# Fitting a minibinder to the helical face of an ArpU regulator

How does a small protein grip a surface where greasy side chains lie among charged and polar ones? Burying hydrocarbon pays, but stripping water from a charge costs energy unless a partner is waiting. That was the problem posed by our target, an ArpU family phage packaging/lysis transcriptional regulator from Lentilactobacillus.

The target's sequence: MYFGRINKDKTIENSRRVLEKYEYMHNIELRELVSLQSPIMSDEPKAQNVNNSSEDKAIRFVQAKSYCSTVRNAIEVIENEVYRIILQDTYLVSNFQGNRSVMDHIASSGNRIEEAQFYRIKNEALICFAEVCPPVYIDNDMQKTFELLAFR

The starting minibinder, of 75 residues: EERRERFLRKILARLPYIDPNGKRPDRDFDPNADFTVTKVEESDDPDYVDIYIDTPEGPLVFRVPRIVYRVIFGQ

Here is the predicted structure of the unmutated complex.
Amino acid sequence: MYFGRINKDKTIENSRRVLEKYEYMHNIELRELVSLQSPIMSDEPKAQNVNNSSEDKAIRFVQAKSYCSTVRNAIEVIENEVYRIILQDTYLVSNFQGNRSVMDHIASSGNRIEEAQFYRIKNEALICFAEVCPPVYIDNDMQKTFELLAFR
Amino acid sequence: EERRERFLRKILARLPYIDPNGKRPDRDFDPNADFTVTKVEESDDPDYVDIYIDTPEGPLVFRVPRIVYRVIFGQ
Repeated sequence: MYFGRINKDKTIENSRRVLEKYEYMHNIELRELVSLQSPIMSDEPKAQNVNNSSEDKAIRFVQAKSYCSTVRNAIEVIENEVYRIILQDTYLVSNFQGNRSVMDHIASSGNRIEEAQFYRIKNEALICFAEVCPPVYIDNDMQKTFELLAFR
Repeated sequence: EERRERFLRKILARLPYIDPNGKRPDRDFDPNADFTVTKVEESDDPDYVDIYIDTPEGPLVFRVPRIVYRVIFGQ
């Protein structure tokens, strides 16, 4: 339940900030996973202090994995298929192919929107995302969650 | 042992959790409170291990990625 009027422009900006960070966090998740799976280096350092480096990697991996899971799950619970397609194709891909590609995917899914409506519907999707995504840690220090819904 | 506990606290603070019955607990996990690991068992997903802890607020279960579990416990 909302206690005040939603600041749509600020909410859209907040959603974009969270979503635009997904690729960065996903790359960290993948990089740290690979690093954690690698055997001890061939020069075979003998020290037990290798555990500190592995611990830092595990923490970064868990942080990145939790962020990406939160964002992905939030999009997946959105009931509107067009909103989901827009958000997934725009923000959850490693190489965004442009708005025409998103429009083509929408059309191939059996939905119809006009090109003139695309940005309005994208903004609606961003507001919808802010309504379902729980607060996230947008800074890597894990000190304060970031609230997506903004109010006047 | 104390070092492992500190590291485990950092990991669990970043992971989702449930109660042993699979339900959302009534209260949030406090990573600074005392807890004891009571059981570790294989998860339904082979990429994960389930870690059971007792807390002052009651028992919790964390699904921990296996690669992270190996770092915590040296396996």

The binder met a largely helical site through two helices, a loop and neighbouring strands. Every structure and binding effect here was computed, not measured. Each step began from the best design so far, which we will call the reference.

## Step 1: F7Y and V71I

The binder's F7, in helix 1, lay against the target's E55, A58 and I59, and its V71, in helix 2, against S54, E55 and A58. In the F7Y/V71I variant, predicted recognition of the target was poorer, so the reference stayed. Both new residues lost target A58, although I71 reached L36. Perhaps the larger side chains sat less snugly around that small alanine.

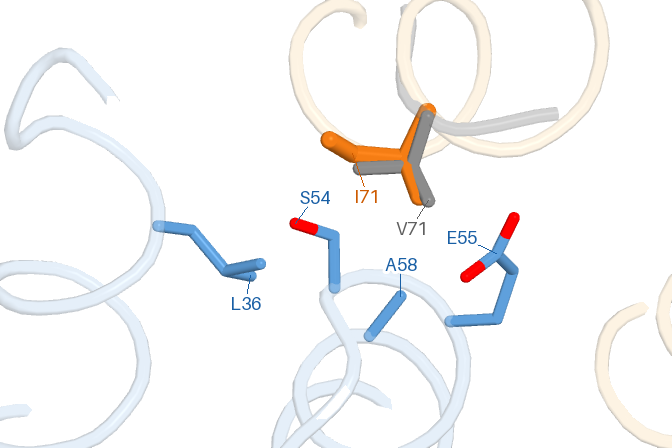
V71I beside target L36, S54, E55 and A58, with the old side chain gray, the new one orange and target residues blue. Here and below, any dashes link polar atoms that lie close in one sampled model; a bond that most other predictions lack is treated as absent in the text.

## Step 2: R3K and I11R

In helix 1, binder R3 hydrogen-bonded to target N52 and formed a salt bridge with E55, while I11 touched target A58 and I59. The binder was changed by R3K and I11R, and severe impairment of predicted binding followed. The discarded variant could not be placed reliably. A charge on a nonpolar patch was a plausible cause.

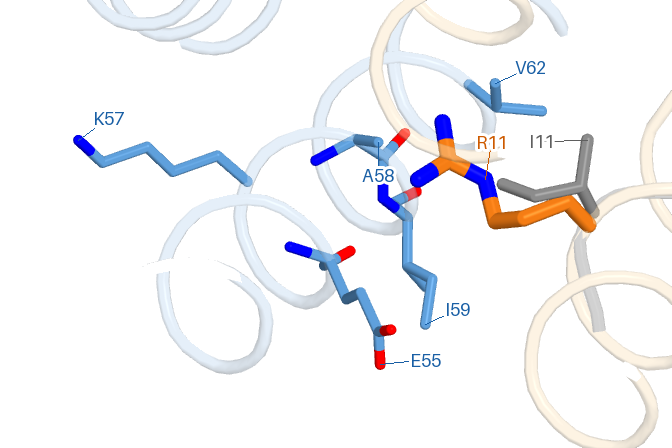
I11R, overlaid on the reference pose, near target A58, I59 and V62.

## Step 3: F7L and L15A

F7L replaced the binder's ring over target E55, A58 and I59, and L15A shortened a loop residue resting on target V62. The computed verdict was detrimental, and neither was kept. L7 retained target E55 and I59, but A15 only grazed V62, suggesting a loss of useful hydrophobic cover.

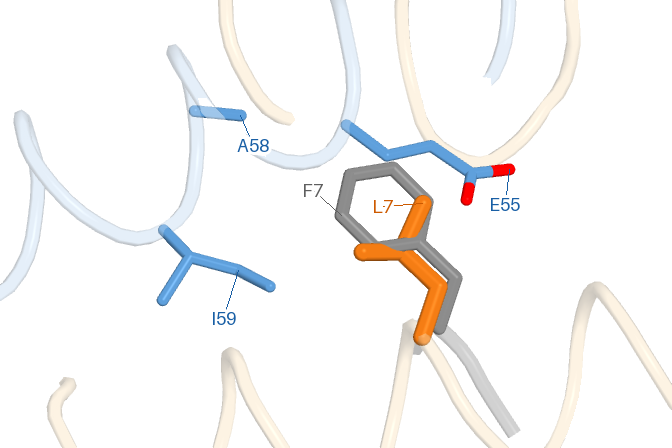
F7L with target E55, A58 and I59.

## Step 4: I11L and R14F

Binder I11 touched target A58 and I59. R14, in the binder's loop, spanned target I59, V62, Q63 and M142, with a backbone hydrogen bond to S66. In the I11L/R14F variant, predicted recognition was better, and it became the reference.

L11 now met target I59 and V62, while F14 lay against V62, Q63 and Y137. An aromatic ring probably covered this partly greasy surface more cheaply than arginine, which is costly to pull from water. The reshaped side chain at 11 may equally have helped.

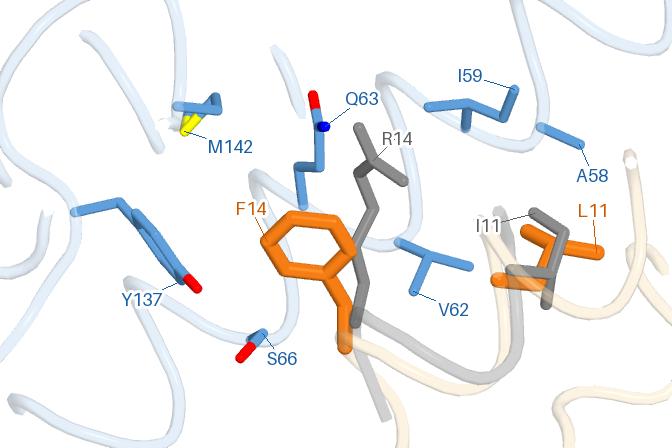
R14F and I11L among target A58, I59, V62, Q63 and Y137.

## Step 5: F7L and I67V

Binder F7 still covered target E55, A58 and I59, and I67, in helix 2, now touched target L33, L36 and Q37. With F7L and I67V came an enhancement of modelled binding, and both were carried forward.

L7 kept target E55 and I59, and V67 kept L33 and L36 while leaving the polar Q37. Binder R3 lost its bond to target N52. Smaller side chains may have let the helices settle together. Notice that F7L had now appeared in both a loss and a gain, so its company mattered.

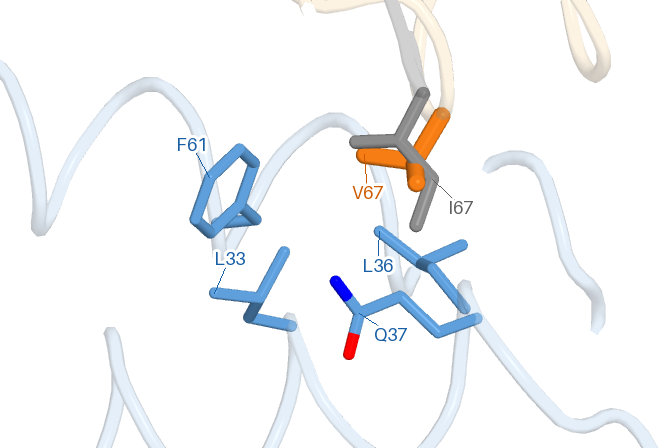
I67V with target L33, L36, Q37 and F61.

## Step 6: L7V and V68I

L7V shortened the binder residue on target E55 and I59, while V68I enlarged a helix 2 residue on target F61 and V62. The prediction was strongly detrimental, and the reference held. I68 added target A58, but V7 lost I59. Valine may have lacked the reach, or the extra bulk at 68 may have wedged the surfaces apart.

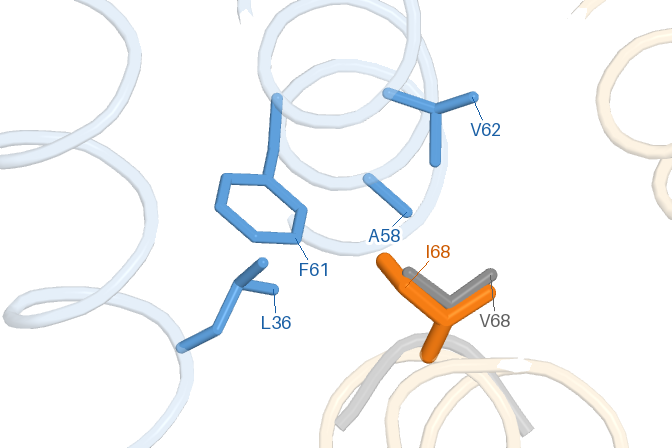
V68I with target L36, A58, F61 and V62.

## Step 7: L15A and V68W

Binder L15 and V68 both leaned on target V62, and V68 also on F61. In the L15A/V68W variant, predicted recognition was far poorer, and it was dropped. No dependable binding arrangement emerged. Tryptophan was probably too large for a valine's space, while alanine again removed hydrocarbon from the loop.

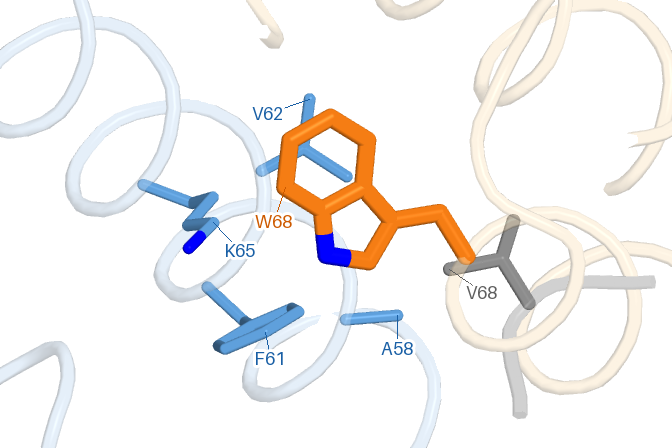
V68W with target A58, F61, V62 and K65.

## Step 8: L7A and P65K

Binder L7 contacted target E55 and I59, and P65, in strand 3, sat against the target's F61 and K65. Changing them by L7A and P65K greatly impaired predicted binding, leaving the reference in place.

A7 reached only target E55, and the new lysine touched target L33 and F61. Binder F14 also lost target V62. Thinner packing was a likely cause, perhaps aggravated by a positive charge near the target's own lysine.

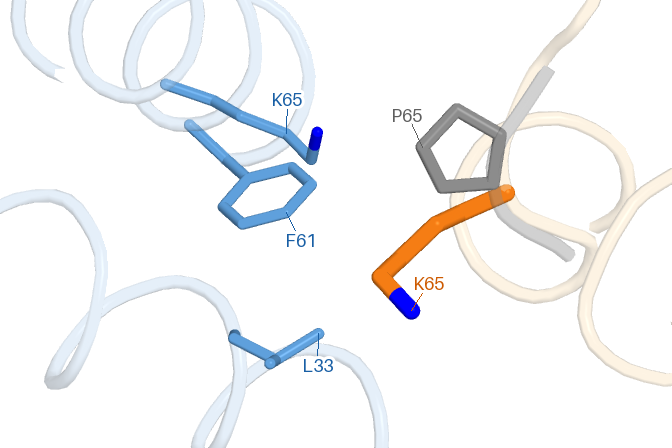
The binder's P65K with the target's L33, F61 and K65.

## Step 9: R3Q and L11E

R3Q removed the binder charge paired with target E55, and L11E replaced a leucine that now touched target A58, I59 and V62. The computed verdict was heavily detrimental, and the variant, which had no trustworthy placement, was set aside. Glutamate presumably resisted burial on that patch, and glutamine could not supply a salt bridge.

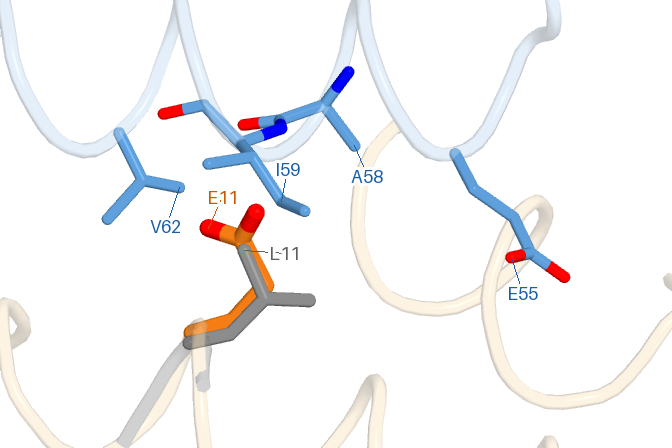
L11E, overlaid on the reference pose, near target E55, A58, I59 and V62.

## Step 10: R3H and V71L

Binder R3 paired with target E55, and V71 nestled against target S54, E55 and A58. In the R3H/V71L variant, modelled recognition was much poorer, so neither mutation survived.

H3 made a hydrogen bond to target E55 in place of the salt bridge, and L71 kept only S54. Binder L7 and V68 lost target I59 and V62, respectively. Weaker charge pairing, crowding at 71, or both could have shifted the helices.

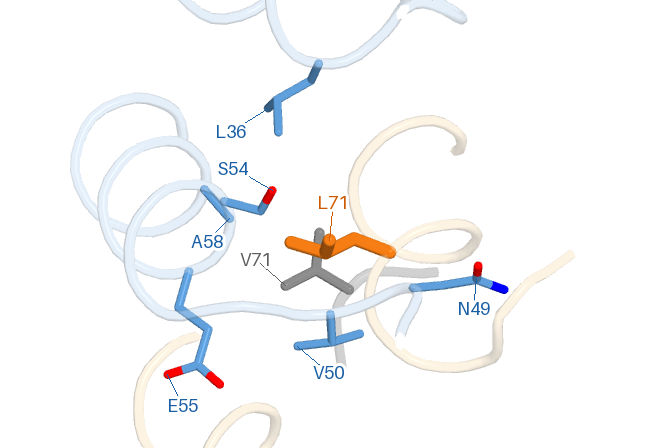
V71L with target V50, S54, E55 and A58.

## Step 11: A13P and I72V

Neither A13, in the binder's loop, nor I72, in helix 2, made lasting contact with the target. The binder was changed by A13P and I72V, and predicted binding improved, giving a new reference.

The new residues also stayed off the target, although binder V67 gained target F61. Direct contacts at the mutated positions could not explain the gain. Proline restricts the backbone and might have steadied the loop carrying F14 and L15, but it was never tested alone.

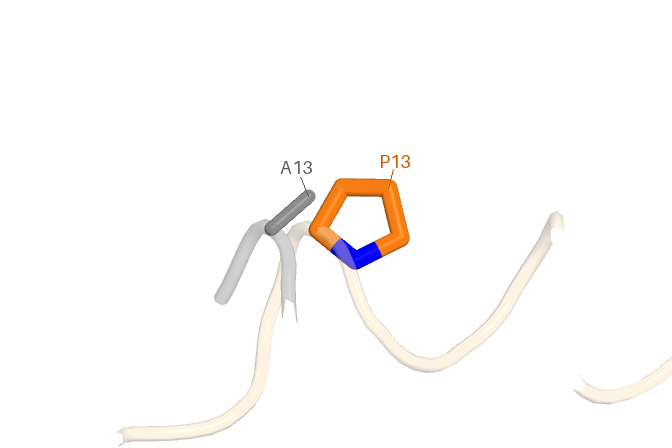
A13P in the binder, with no target residue close enough to draw.

## Step 12: K10F and L11M

K10F replaced a helix 1 lysine lying along target I59, and L11M the leucine on target A58, I59 and V62. This pair was predicted to be detrimental and was not retained. F10 still touched just I59, while M11 lost target V62 and binder L7 slipped off I59. Flexible methionine may have filled the space less well than branched leucine.

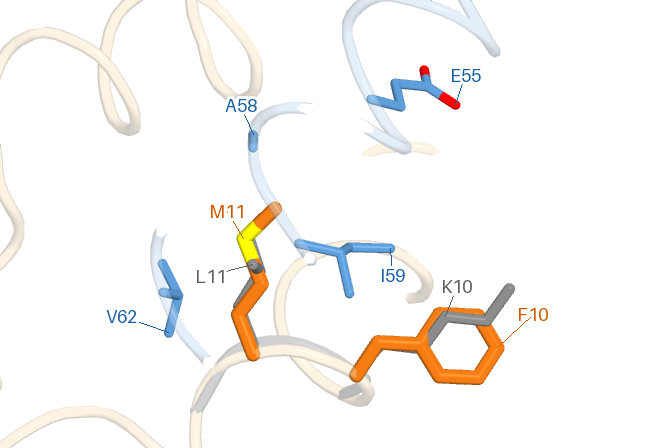
L11M and K10F with target E55, A58, I59 and V62.

## Step 13: K10V and L11W

Binder K10 and L11 shared target I59, with L11 also covering A58 and V62. In the K10V/L11W variant, expected recognition was far poorer, and the reference stood. Its position on the target was uncertain. The indole may have been too bulky, though shortening residue 10 could also have hurt.

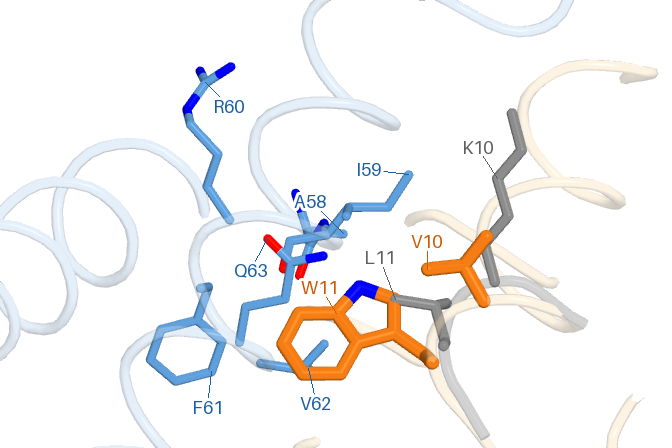
L11W and K10V, overlaid on the reference pose, near target A58, I59 and V62.

## Step 14: R4E and R63L

Binder R4, in helix 1, and R63, in strand 3, had no consistent target partners. R4E and R63L brought essentially no net change in predicted binding and were not adopted. Neither replacement engaged the target, which probably explained why so large a shift in charge was tolerated.

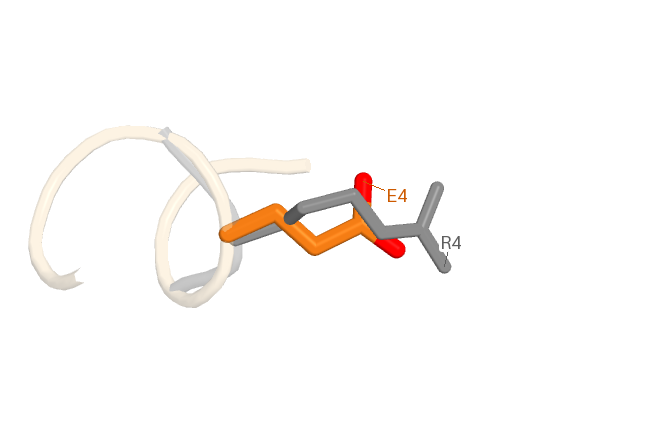
R4E in the binder, with no target residue within drawing range.

## Step 15: F14Y and L15I

F14Y added a hydroxyl to the binder ring now lying on target V62, Q63, S66 and Y137, and L15I reshaped its neighbour on V62. The computed verdict was inconsequential, so the reference remained.

Y14 kept those partners, reached target M142 and hydrogen-bonded to Q63, while I15 held V62. The new bond may merely have repaid the cost of displacing water.

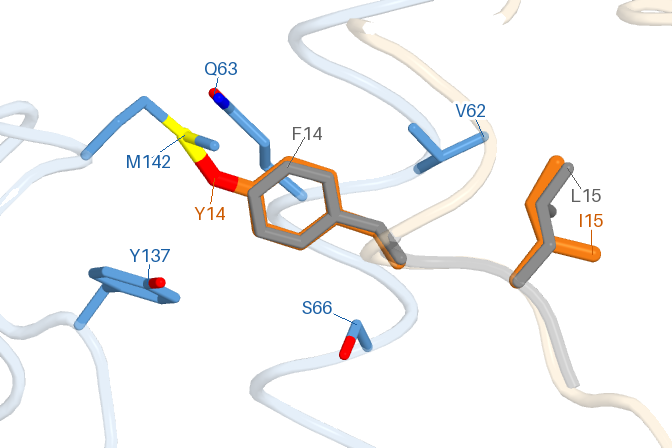
F14Y and L15I with target V62, Q63, S66, Y137 and M142.

## Step 16: L7F and L11K

Binder L7 rested on target E55 and I59, and L11 on target A58, I59 and V62. In the L7F/L11K variant, predicted recognition was far poorer, and it was rejected. No convincing complex emerged. Since earlier references had accommodated F7, the charge at 11 was the likelier culprit.

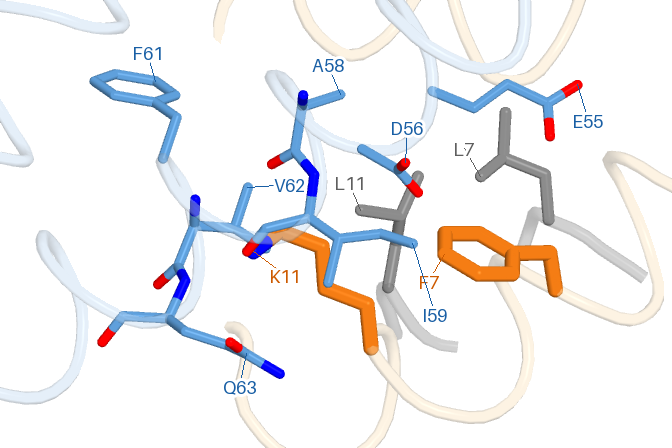
L11K and L7F, overlaid on the reference pose, near target E55, A58, I59 and V62.

## F7L, I11L, A13P, R14F, I67V and I72V together

The best design was the reference from step 11: EERRERLLRKLLPFLPYIDPNGKRPDRDFDPNADFTVTKVEESDDPDYVDIYIDTPEGPLVFRVPRVVYRVVFGQ

It was predicted to bind far better than the start, with a confidently modelled interface.

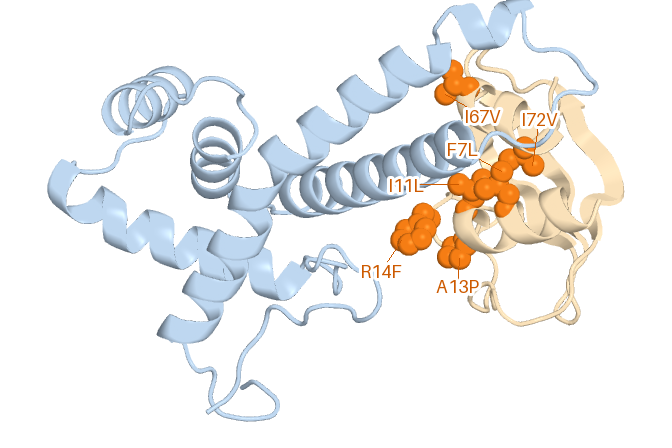
The whole final complex, with the target pale blue, the binder pale orange and the mutated side chains as orange spheres.

So what did this target want? Mutations came in pairs, so individual preferences remain inferences. The predictions favored medium-sized aliphatic side chains over the target's A58, I59 and V62, supplied by binder leucines at 7, 11 and 15. They favored an aromatic ring at binder position 14, phenylalanine or tyrosine, toward target Q63 and Y137.

They also favored compact residues alongside: binder P65, V67 and V68 around target F61, and V71 against target S54 and A58. At the polar margins, binder R3 paired with target E55, and binder Y48, never varied, hydrogen-bonded to target K65.

The predictions argued against charge or great bulk at binder position 11, side chains shorter than leucine at 7, alanine at 15, lysine at 65, and anything larger than valine at 68 or 71.